# A helical minibinder at the lysine and tryptophan patch of an expansin

A binder for this site has to satisfy charged, polar and aromatic groups at once. The target, an expansin EXLX1 family cellulose-binding protein from Polyangiaceae, presents a tryptophan on a strand, with lysines, a threonine, a histidine and an aspartate on the loops around it. Water already serves such polar groups well, so a side chain that displaces it has to offer a suitable partner at a suitable distance.

Target sequence: MAFSLRAPTSAVFPDNATAQPKRSLPTPAPAEPAAPPPAPAAEAKAAEPPKPEVKTSKGEAVYYDANARGSCSLTFGHDAAVLSAPNAVYNQIQACGQCLEITGSEGTQVVMVADRCNDCPPDRLVINKPAFVKIAGTKAGKAEVTWKPVPCAVQGNLELRFKKTSSIHWTSIQVRNHRVPVKSVAFKKGDAWVEMTRSDDNYFTAAKGVGSQSVTLRITGADGQTVEETVAKWKDGETYKGTAQFK

Starting binder, 90 residues: MNELAQNLYSQISSLATLPAELITAIVAPFEAAYDNFKRGGSADPDFAAIRRRHAQALRDRGLSDAEIDEIFREAERIYRHVVQADREER

Co-folded model of the target and the binder:
Amino acid sequence: MAFSLRAPTSAVFPDNATAQPKRSLPTPAPAEPAAPPPAPAAEAKAAEPPKPEVKTSKGEAVYYDANARGSCSLTFGHDAAVLSAPNAVYNQIQACGQCLEITGSEGTQVVMVADRCNDCPPDRLVINKPAFVKIAGTKAGKAEVTWKPVPCAVQGNLELRFKKTSSIHWTSIQVRNHRVPVKSVAFKKGDAWVEMTRSDDNYFTAAKGVGSQSVTLRITGADGQTVEETVAKWKDGETYKGTAQFK
Amino acid sequence: MNELAQNLYSQISSLATLPAELITAIVAPFEAAYDNFKRGGSADPDFAAIRRRHAQALRDRGLSDAEIDEIFREAERIYRHVVQADREER
Repeated sequence: MAFSLRAPTSAVFPDNATAQPKRSLPTPAPAEPAAPPPAPAAEAKAAEPPKPEVKTSKGEAVYYDANARGSCSLTFGHDAAVLSAPNAVYNQIQACGQCLEITGSEGTQVVMVADRCNDCPPDRLVINKPAFVKIAGTKAGKAEVTWKPVPCAVQGNLELRFKKTSSIHWTSIQVRNHRVPVKSVAFKKGDAWVEMTRSDDNYFTAAKGVGSQSVTLRITGADGQTVEETVAKWKDGETYKGTAQFK
Repeated sequence: MNELAQNLYSQISSLATLPAELITAIVAPFEAAYDNFKRGGSADPDFAAIRRRHAQALRDRGLSDAEIDEIFREAERIYRHVVQADREER
């Protein structure tokens, strides 16, 4: 996956957590703290489950201008390699932040799922125009494509954003900058893990809160990998850099 | 329940021990107002009317007027905060 890992060629997409429909990139989400508090290293290794089999899908692509934030509530730049996915690909929000390697007549691009297209047939991707033209050229309004899921070519560790309305009595957290799609998030309460609910804005919510300004999360990827992250002294509306990333 | 309702429910539960159906009844008009806001409406709920509607049930449970005021002050604060946060994300 040499192309998808090259920062200049995948300029915006490998850092897909930086893209936003508001056209300004690489503008981080406003008011992000410069760095998250230190968190203990999270270790998830040994006994890794098998990776899912990769399947190539076939269909068509059209383009749009990704000027809005999108249903995944992720930030990205005006020219980001992002797409709006049909319901079959969006998979009831589970595909948010997933990367697809998309191949057309003019090239191959790694593109992140950032939005849902409710009206699309199941085999149509709606790709932000800068990425679309690299796949299909500038003359076509639509193109035949194939695609397959790939890890996102992101740099650095997972990031955790606490929704602006969070408190110890109701807490909502978004995982960003993940190489593989997030399947689930749990927080530690005493010696137990309490599963959080994924909301339709791609945040994981503890409806009774996490109970403290310090939280330890277990973040599970779609391939079964886990990462543990601890955020001390968290504040709502802030984003914290984790200590690990999915392999 | 929508996200505002979940948030209010948890906050009210932290302030007083009350039956679930009473908390749900208090939260319902805020939930409806937030749903209307999400559909493009601009009307705030009548916070004072909601307090008046439920105040006697809360007194019957032994809450003082100060404790009742705290519940509805916090509910209004959370409602306004959630609505404002959504406006800023648009």

All structures and outcomes here are computed, from scoring of predicted interfaces, and none is measured.

The starting binder uses helices 1 and 4. On helix 1, Glu3, Gln6 and Asn7 gather around target Trp170, while Ser10, Gln11 and Ser14 lie against target His169. On helix 4, His81, Val82, Ala85 and Glu88 meet the target loop carrying Lys164 and Thr165, and Glu89 pairs with target Arg161. Each mutant is made from, and compared with, the best design so far, which I call the reference.

## Helix 1 at target Lys163 and Trp170

The first mutant changes binder Glu3 to Tyr, and predicted binding is much weaker. The glutamate forms a salt bridge with target Lys163 and rests against Trp170, although it also sits near the like charge of target Asp201. Tyrosine would remove that repulsion and offer a ring to the tryptophan, but the mutant cannot be placed reliably on the target. My inference is that the salt bridge is worth more than either.

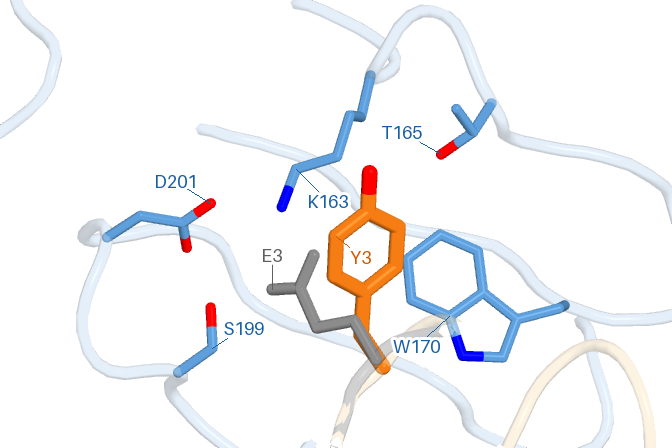
Glu3 to Tyr laid onto the reference pose, with the old side chain gray, the new one orange, and target residues, including Lys163, Trp170 and Asp201, blue. Dashes in these pictures mark polar contacts in a single prediction; the text counts only contacts that most of the models share.

Changing binder Glu3 to Lys comes out far behind in the prediction. A positive charge could in principle pair with target Asp201, but it would also face target Lys163, the glutamate's former partner. No dependable pose emerges, which suggests that the target lysine is the more important neighbor.

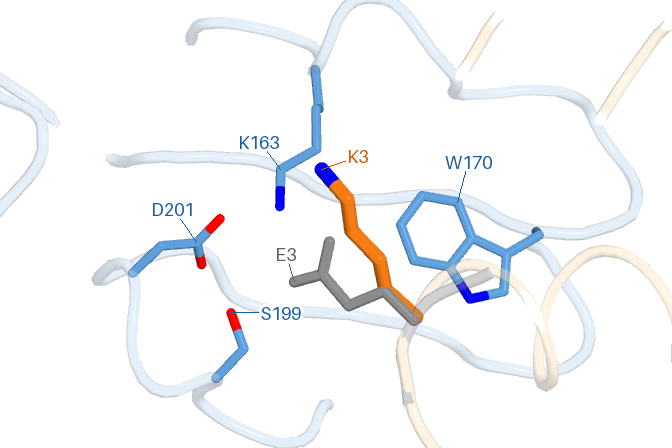
Glu3 to Lys laid onto the reference pose, beside target Lys163, Trp170 and Asp201.

The next mutant combines Glu3 to His with Ser14 to Leu, both on helix 1, and is far inferior by the score. Histidine cannot supply the negative charge for target Lys163, and leucine puts a larger, nonpolar group where serine touches target His169. The predicted complex is too uncertain to read, and the cost cannot be divided between the changes.

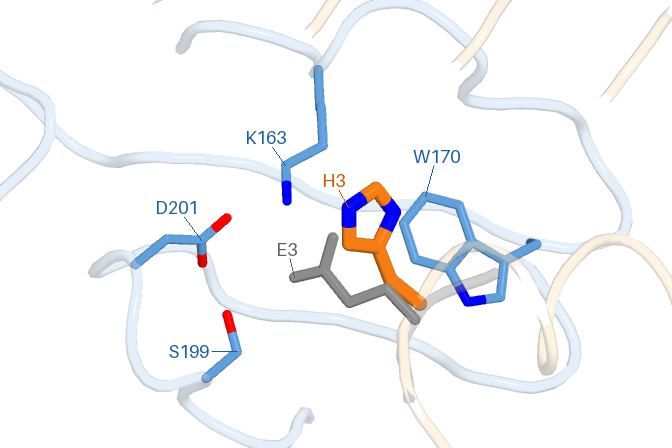
Glu3 to His, with target Lys163, Trp170, Ser199 and Asp201.

With binder Glu3 to Arg and Gln6 to Ala together, the predicted effect is strongly negative. Arginine reverses the charge facing target Lys163, while alanine lacks the amide with which Gln6 hydrogen bonds to target Trp170. Either loss could explain why the binder finds no convincing position.

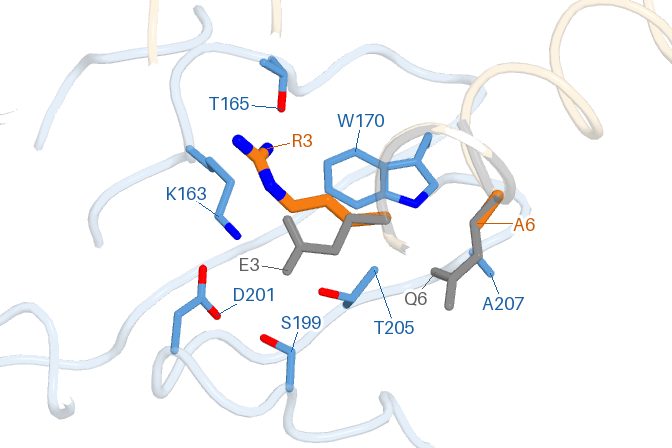
Glu3 to Arg and Gln6 to Ala overlaid on the reference pose, near target Lys163, Trp170, Asp201 and Thr205.

Gln6 to Leu on helix 1, paired with Glu89 to Leu on helix 4, gives much weaker predicted binding. Leucine is roughly the size of the residues it replaces, but it can make neither the hydrogen bond to target Trp170 nor the salt bridge to target Arg161. The pose is unresolved, and added hydrophobic surface appears to be a poor exchange for at least one of these polar contacts.

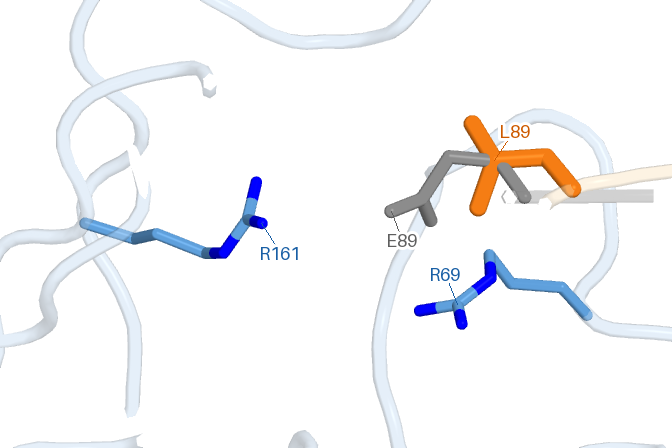
Glu89 to Leu overlaid on the reference pose, with target Arg69 and Arg161.

Binder Asn7 to Gln comes out ahead in the prediction. The asparagine hydrogen bonds to the backbone of target Thr165 and leans on Trp170. Glutamine, the same amide on a chain longer by one methylene, keeps the tryptophan contact and bonds to Thr165 in a different way. The binder shifts, giving up the hydrogen bonds from its Gln11 to target Ser167 and from its His81 to the backbone of target Lys164. Presumably the longer reach allows a fit that more than repays those losses. This mutant becomes the reference.

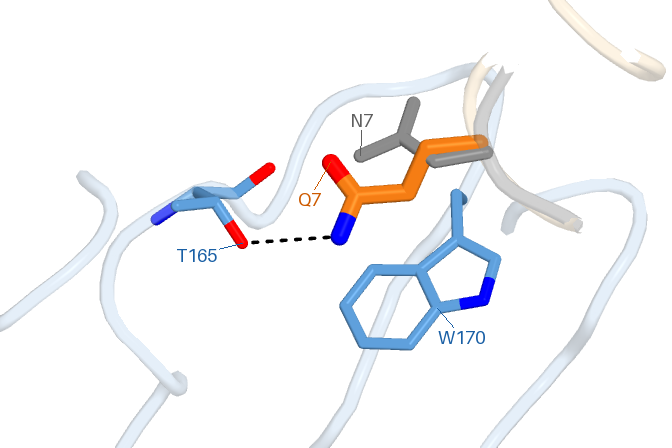
Asn7 to Gln beside target Thr165 and Trp170, with the old binder laid onto the new pose.

On that background, binder Gln6 to Ser is far inferior by the score. Serine can form hydrogen bonds, but it is probably too short to reach target Trp170 as glutamine does, and no trustworthy placement is found. Here position 6 changes alone, so the result points directly to the value of its glutamine.

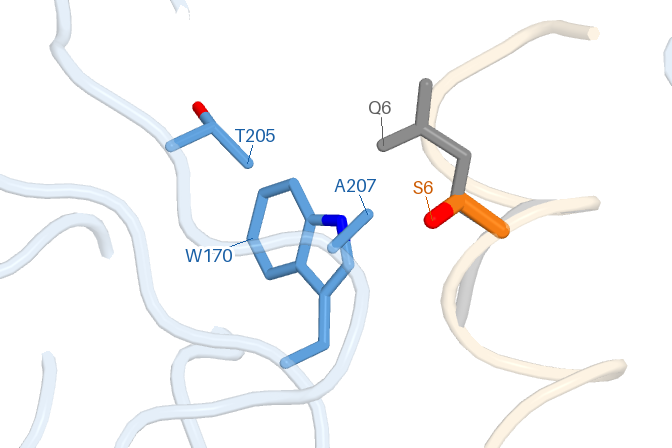
Gln6 to Ser laid onto the reference pose, with target Trp170, Thr205 and Ala207.

## Along helix 1 and at the tip of helix 4

For Ser13 to Arg on helix 1, the predicted effect is negative. The serine has no lasting contact with the target. Arginine brings its positive charge close to target Lys208, and the pose shifts. Repulsion plausibly contributes, although the extra bulk may matter too.

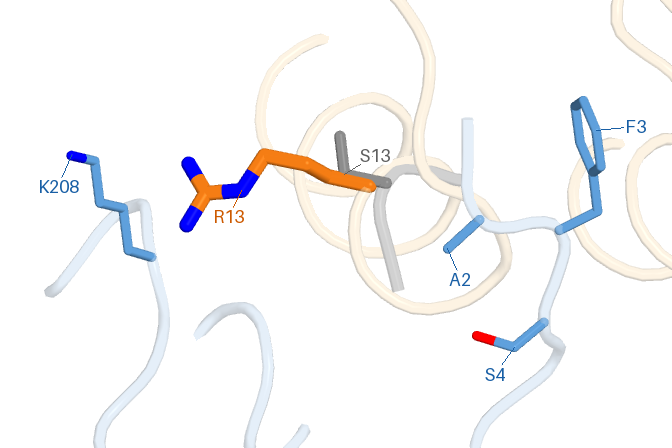
Ser13 to Arg, with target Ala2, Phe3, Ser4 and Lys208.

A mutant carrying Leu15 to Tyr on helix 1 and Glu89 to Tyr on helix 4 falls far behind in the prediction. In the current reference, Leu15 only grazes target Met1, and Glu89 only grazes target Arg69. Such light contacts do not explain so large a loss, and the mutant offers no reliable pose to inspect.

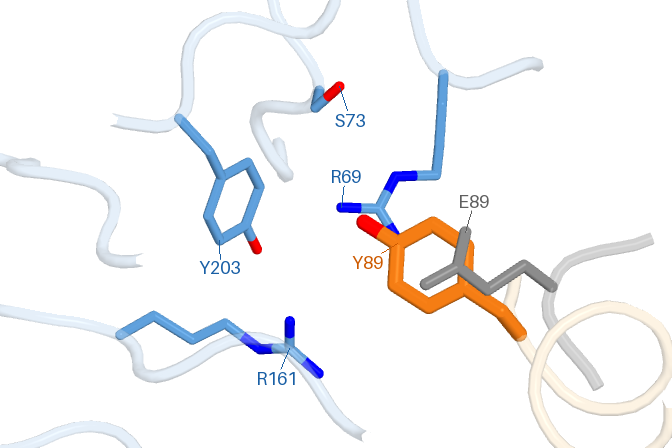
Glu89 to Tyr overlaid on the reference pose, among target Arg69, Ser73, Arg161 and Tyr203.

When the binder takes both Gln7 to Arg and Glu89 to Arg, predicted binding is much weaker. Position 7 loses the amide that bonds to target Thr165 beside Trp170, and position 89 turns positive near target Arg69. Adding positive charge against this basic surface is a likely problem, but the complex is poorly defined and neither change is isolated.

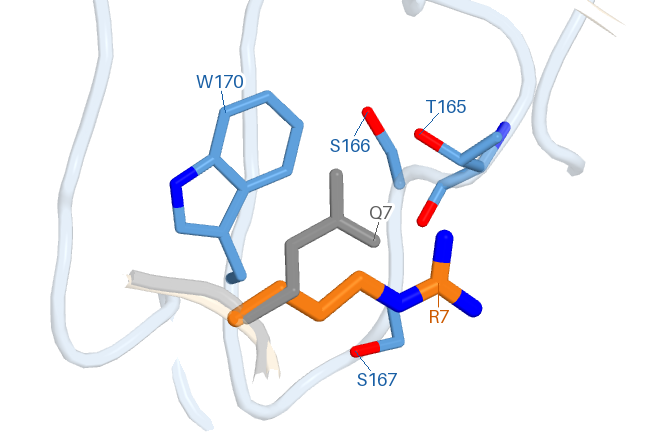
Gln7 to Arg laid onto the reference pose, near target Thr165, Ser167 and Trp170.

Binder Ser13 to Trp has a strongly negative predicted effect. The serine has no steady target contact to lose, yet with tryptophan the binder no longer docks with any certainty. The trouble therefore seems to lie in what is added, perhaps a ring too large for this edge of the interface.

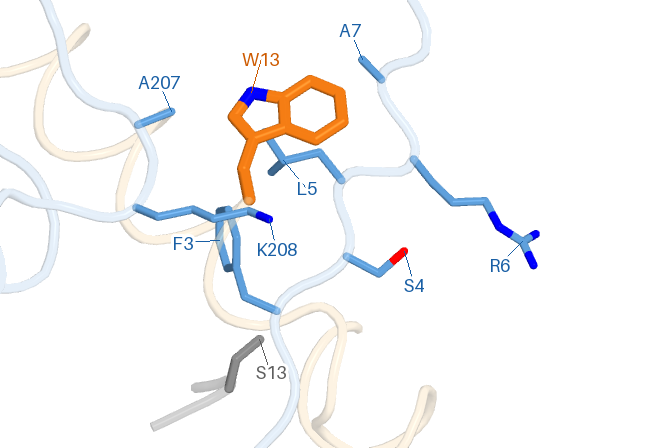
Ser13 to Trp overlaid on the reference pose, with target Phe3 through Ala7, Ala207 and Lys208.

Ser13 to Tyr, at the same binder position, is far inferior by the score. This time there is a pose, a shifted one, in which tyrosine finds no steady partner, just as serine finds none. The contacts do not explain the loss. Since arginine, tryptophan and tyrosine all lose here, size is a better common explanation than charge.

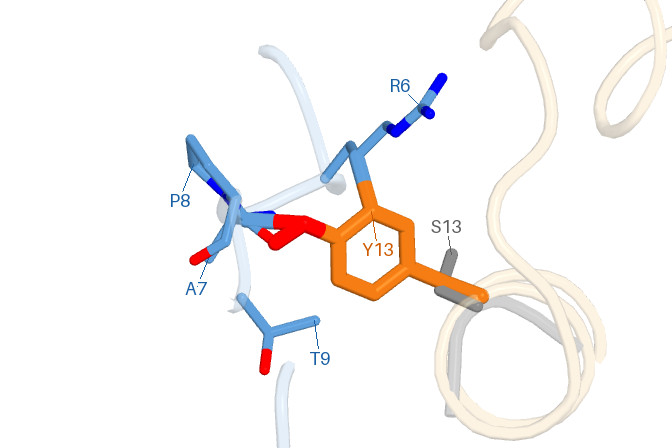
Ser13 to Tyr near target Arg6, Ala7, Pro8 and Thr9, with the old binder laid onto the new pose.

Combining Tyr9 to Phe on helix 1 with Lys38 to Trp on helix 2 leaves the mutant far behind in the prediction. Neither original residue consistently touches the target, and the mutant's placement is uncertain, so the contacts give no explanation. An effect on the binder's own fold is possible.

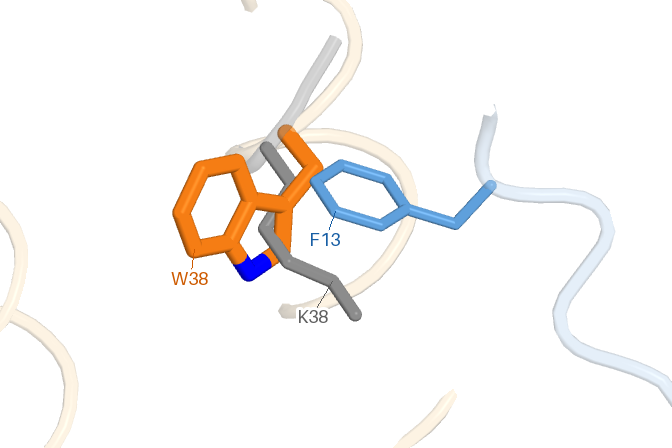
Lys38 to Trp laid onto the reference pose, with target Phe13.

## Target His169 and the Lys164–Thr165 loop

With Gln11 to Arg on helix 1, predicted binding is stronger. In the reference, the glutamine has lost its bond to target Ser167 and only brushes His169. Arginine lies properly against that histidine, with a shift in pose. Its long chain and flat guanidinium group suit contact with a ring, which probably accounts for the gain. Arg11 joins Gln7 in the reference.

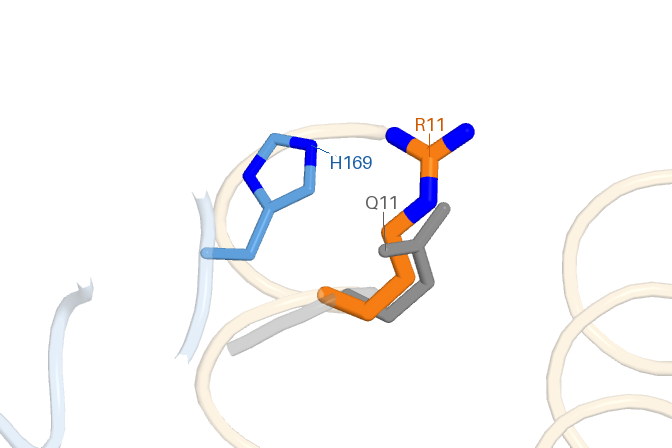
Gln11 to Arg beside target His169.

The mutant with Pro45 to Val in a binder loop and His81 to Gln on helix 4 is superior by the score. Position 45 makes no regular target contact with either side chain. At position 81, histidine rests against target Thr165, whereas glutamine scarcely reaches it, and the pose shifts. No new contact at either position explains the gain. A more flexible residue at 81 might let the helices settle, or the loop might relax without its proline, but neither change can take the credit alone. Both are carried forward in the reference.

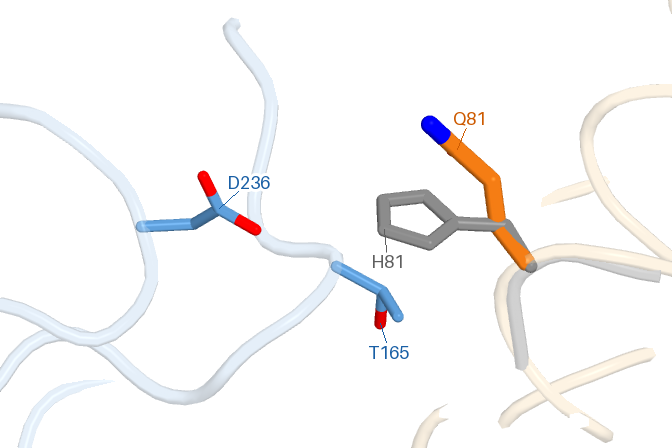
His81 to Gln, with target Thr165 and Asp236.

Changing Gln7 to Asn on helix 1, along with Thr17 to Asp in a binder loop, has a strongly negative predicted effect. Asparagine keeps the contact with target Trp170 and again bonds to the backbone of Thr165, and the binder adopts a different pose. Position 17 has no stable target partner before or after. The result agrees with the earlier preference for glutamine at 7, although the new aspartate may share the responsibility.

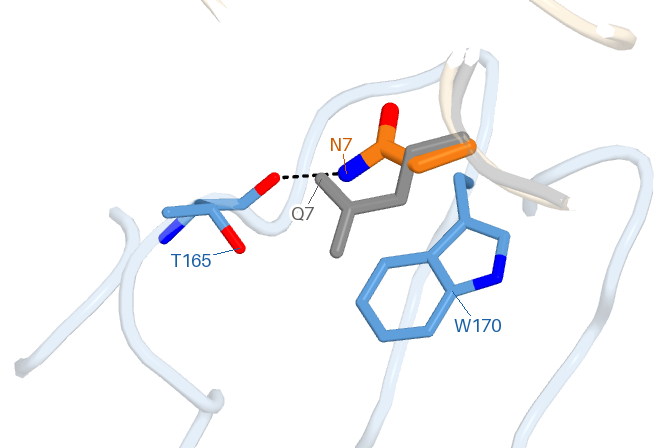
Gln7 to Asn beside target Thr165 and Trp170, with the old binder laid onto the new pose.

Ala85 to Glu on helix 4 comes out far behind in the prediction. Alanine sits against target Lys164. Glutamate touches both Lys164 and Thr165 and forms a salt bridge with the lysine, which looks attractive locally, but the binder as a whole takes a different pose. I infer that the small methyl group permits an approach that glutamate disrupts. In the reference, binder Glu88 already pairs with that lysine, so another acid may add little.

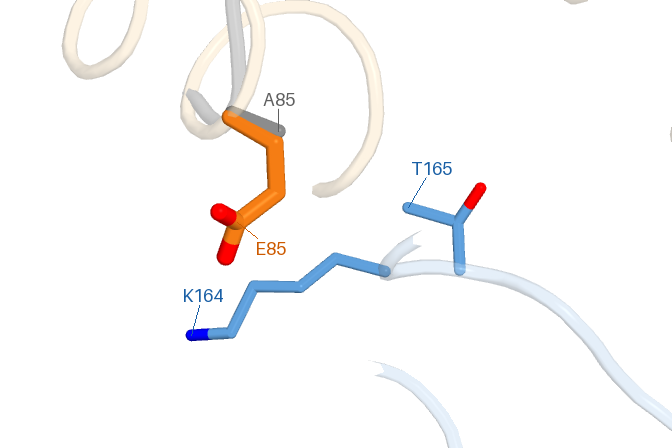
Ala85 to Glu at target Lys164 and Thr165, with the old binder laid onto the new pose.

For Glu3 to His together with Ser10 to Asn, both on helix 1, predicted binding is much weaker. Histidine stays against target Trp170 and avoids the like charge of Asp201, but loses the salt bridge to Lys163. Asparagine keeps the serine's contact with target His169 and the bond to its backbone, and adds a hydrogen bond to target Ala207. As the pose shifts, binder Gln6 gains packing against the tryptophan, while binder Arg11 loses its hold on target His169. The missing salt bridge is the likeliest cause, since it fits every mutant at position 3, but the change at 10 may also cost something.

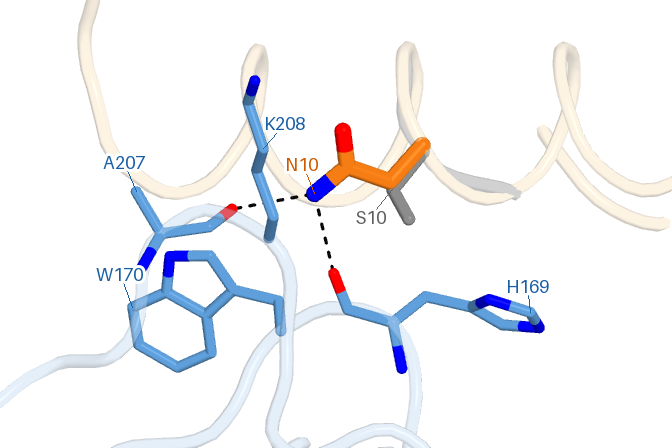
Ser10 to Asn among target His169, Trp170, Ala207 and Lys208, with the old binder laid onto the new pose.

## The whole interface

The best design carries Asn7 to Gln, Gln11 to Arg, Pro45 to Val and His81 to Gln. It is far superior to the starting binder by the score, and its interface is predicted with confidence.

Final sequence: MNELAQQLYSRISSLATLPAELITAIVAPFEAAYDNFKRGGSADVDFAAIRRRHAQALRDRGLSDAEIDEIFREAERIYRQVVQADREER

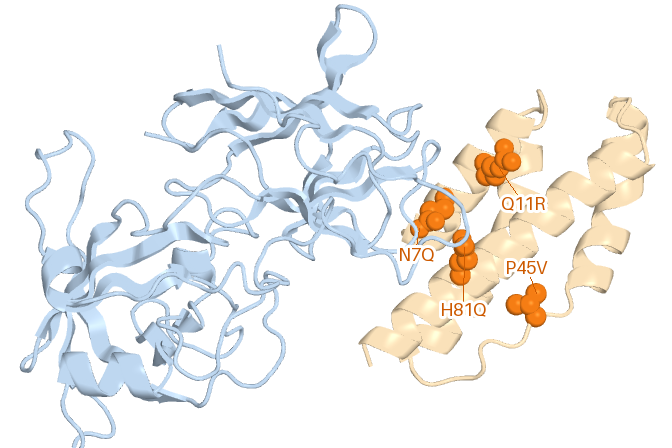
The final complex, with the target pale blue, the binder pale orange, and the side chains that differ from the start as orange spheres.

The predictions favor a binder that surrounds target Trp170 with polar side chains of suitable length. Binder position 3 wants glutamate for the salt bridge to target Lys163, despite the nearby Asp201. Positions 6 and 7 want glutamine, the first to hydrogen bond to the tryptophan and the second to lie against it while bonding to target Thr165. Farther along helix 1, Ser10 bonds to the backbone of target His169, and the long side chain of Arg11 rests against the same residue.

On helix 4, the favored design keeps compact nonpolar residues against the target loop, Val82 at Thr165 and Ala85 at Lys164. Binder Glu88 supplies the charge partner for that lysine, and binder Glu89 makes a backbone hydrogen bond to target Arg69. Positions 82 and 88 are never varied, so their case rests on modelled contacts alone, and binder Val45 and Gln81 are supported only as a pair.

The predictions argue against removing the acid at binder position 3, shortening the glutamines at 6 and 7, placing a large residue at 13, or replacing the alanine at 85 with glutamate. They favor a new hydrogen bond or salt bridge only if the rest of the binder stays well seated around the target's tryptophan, histidine and lysines.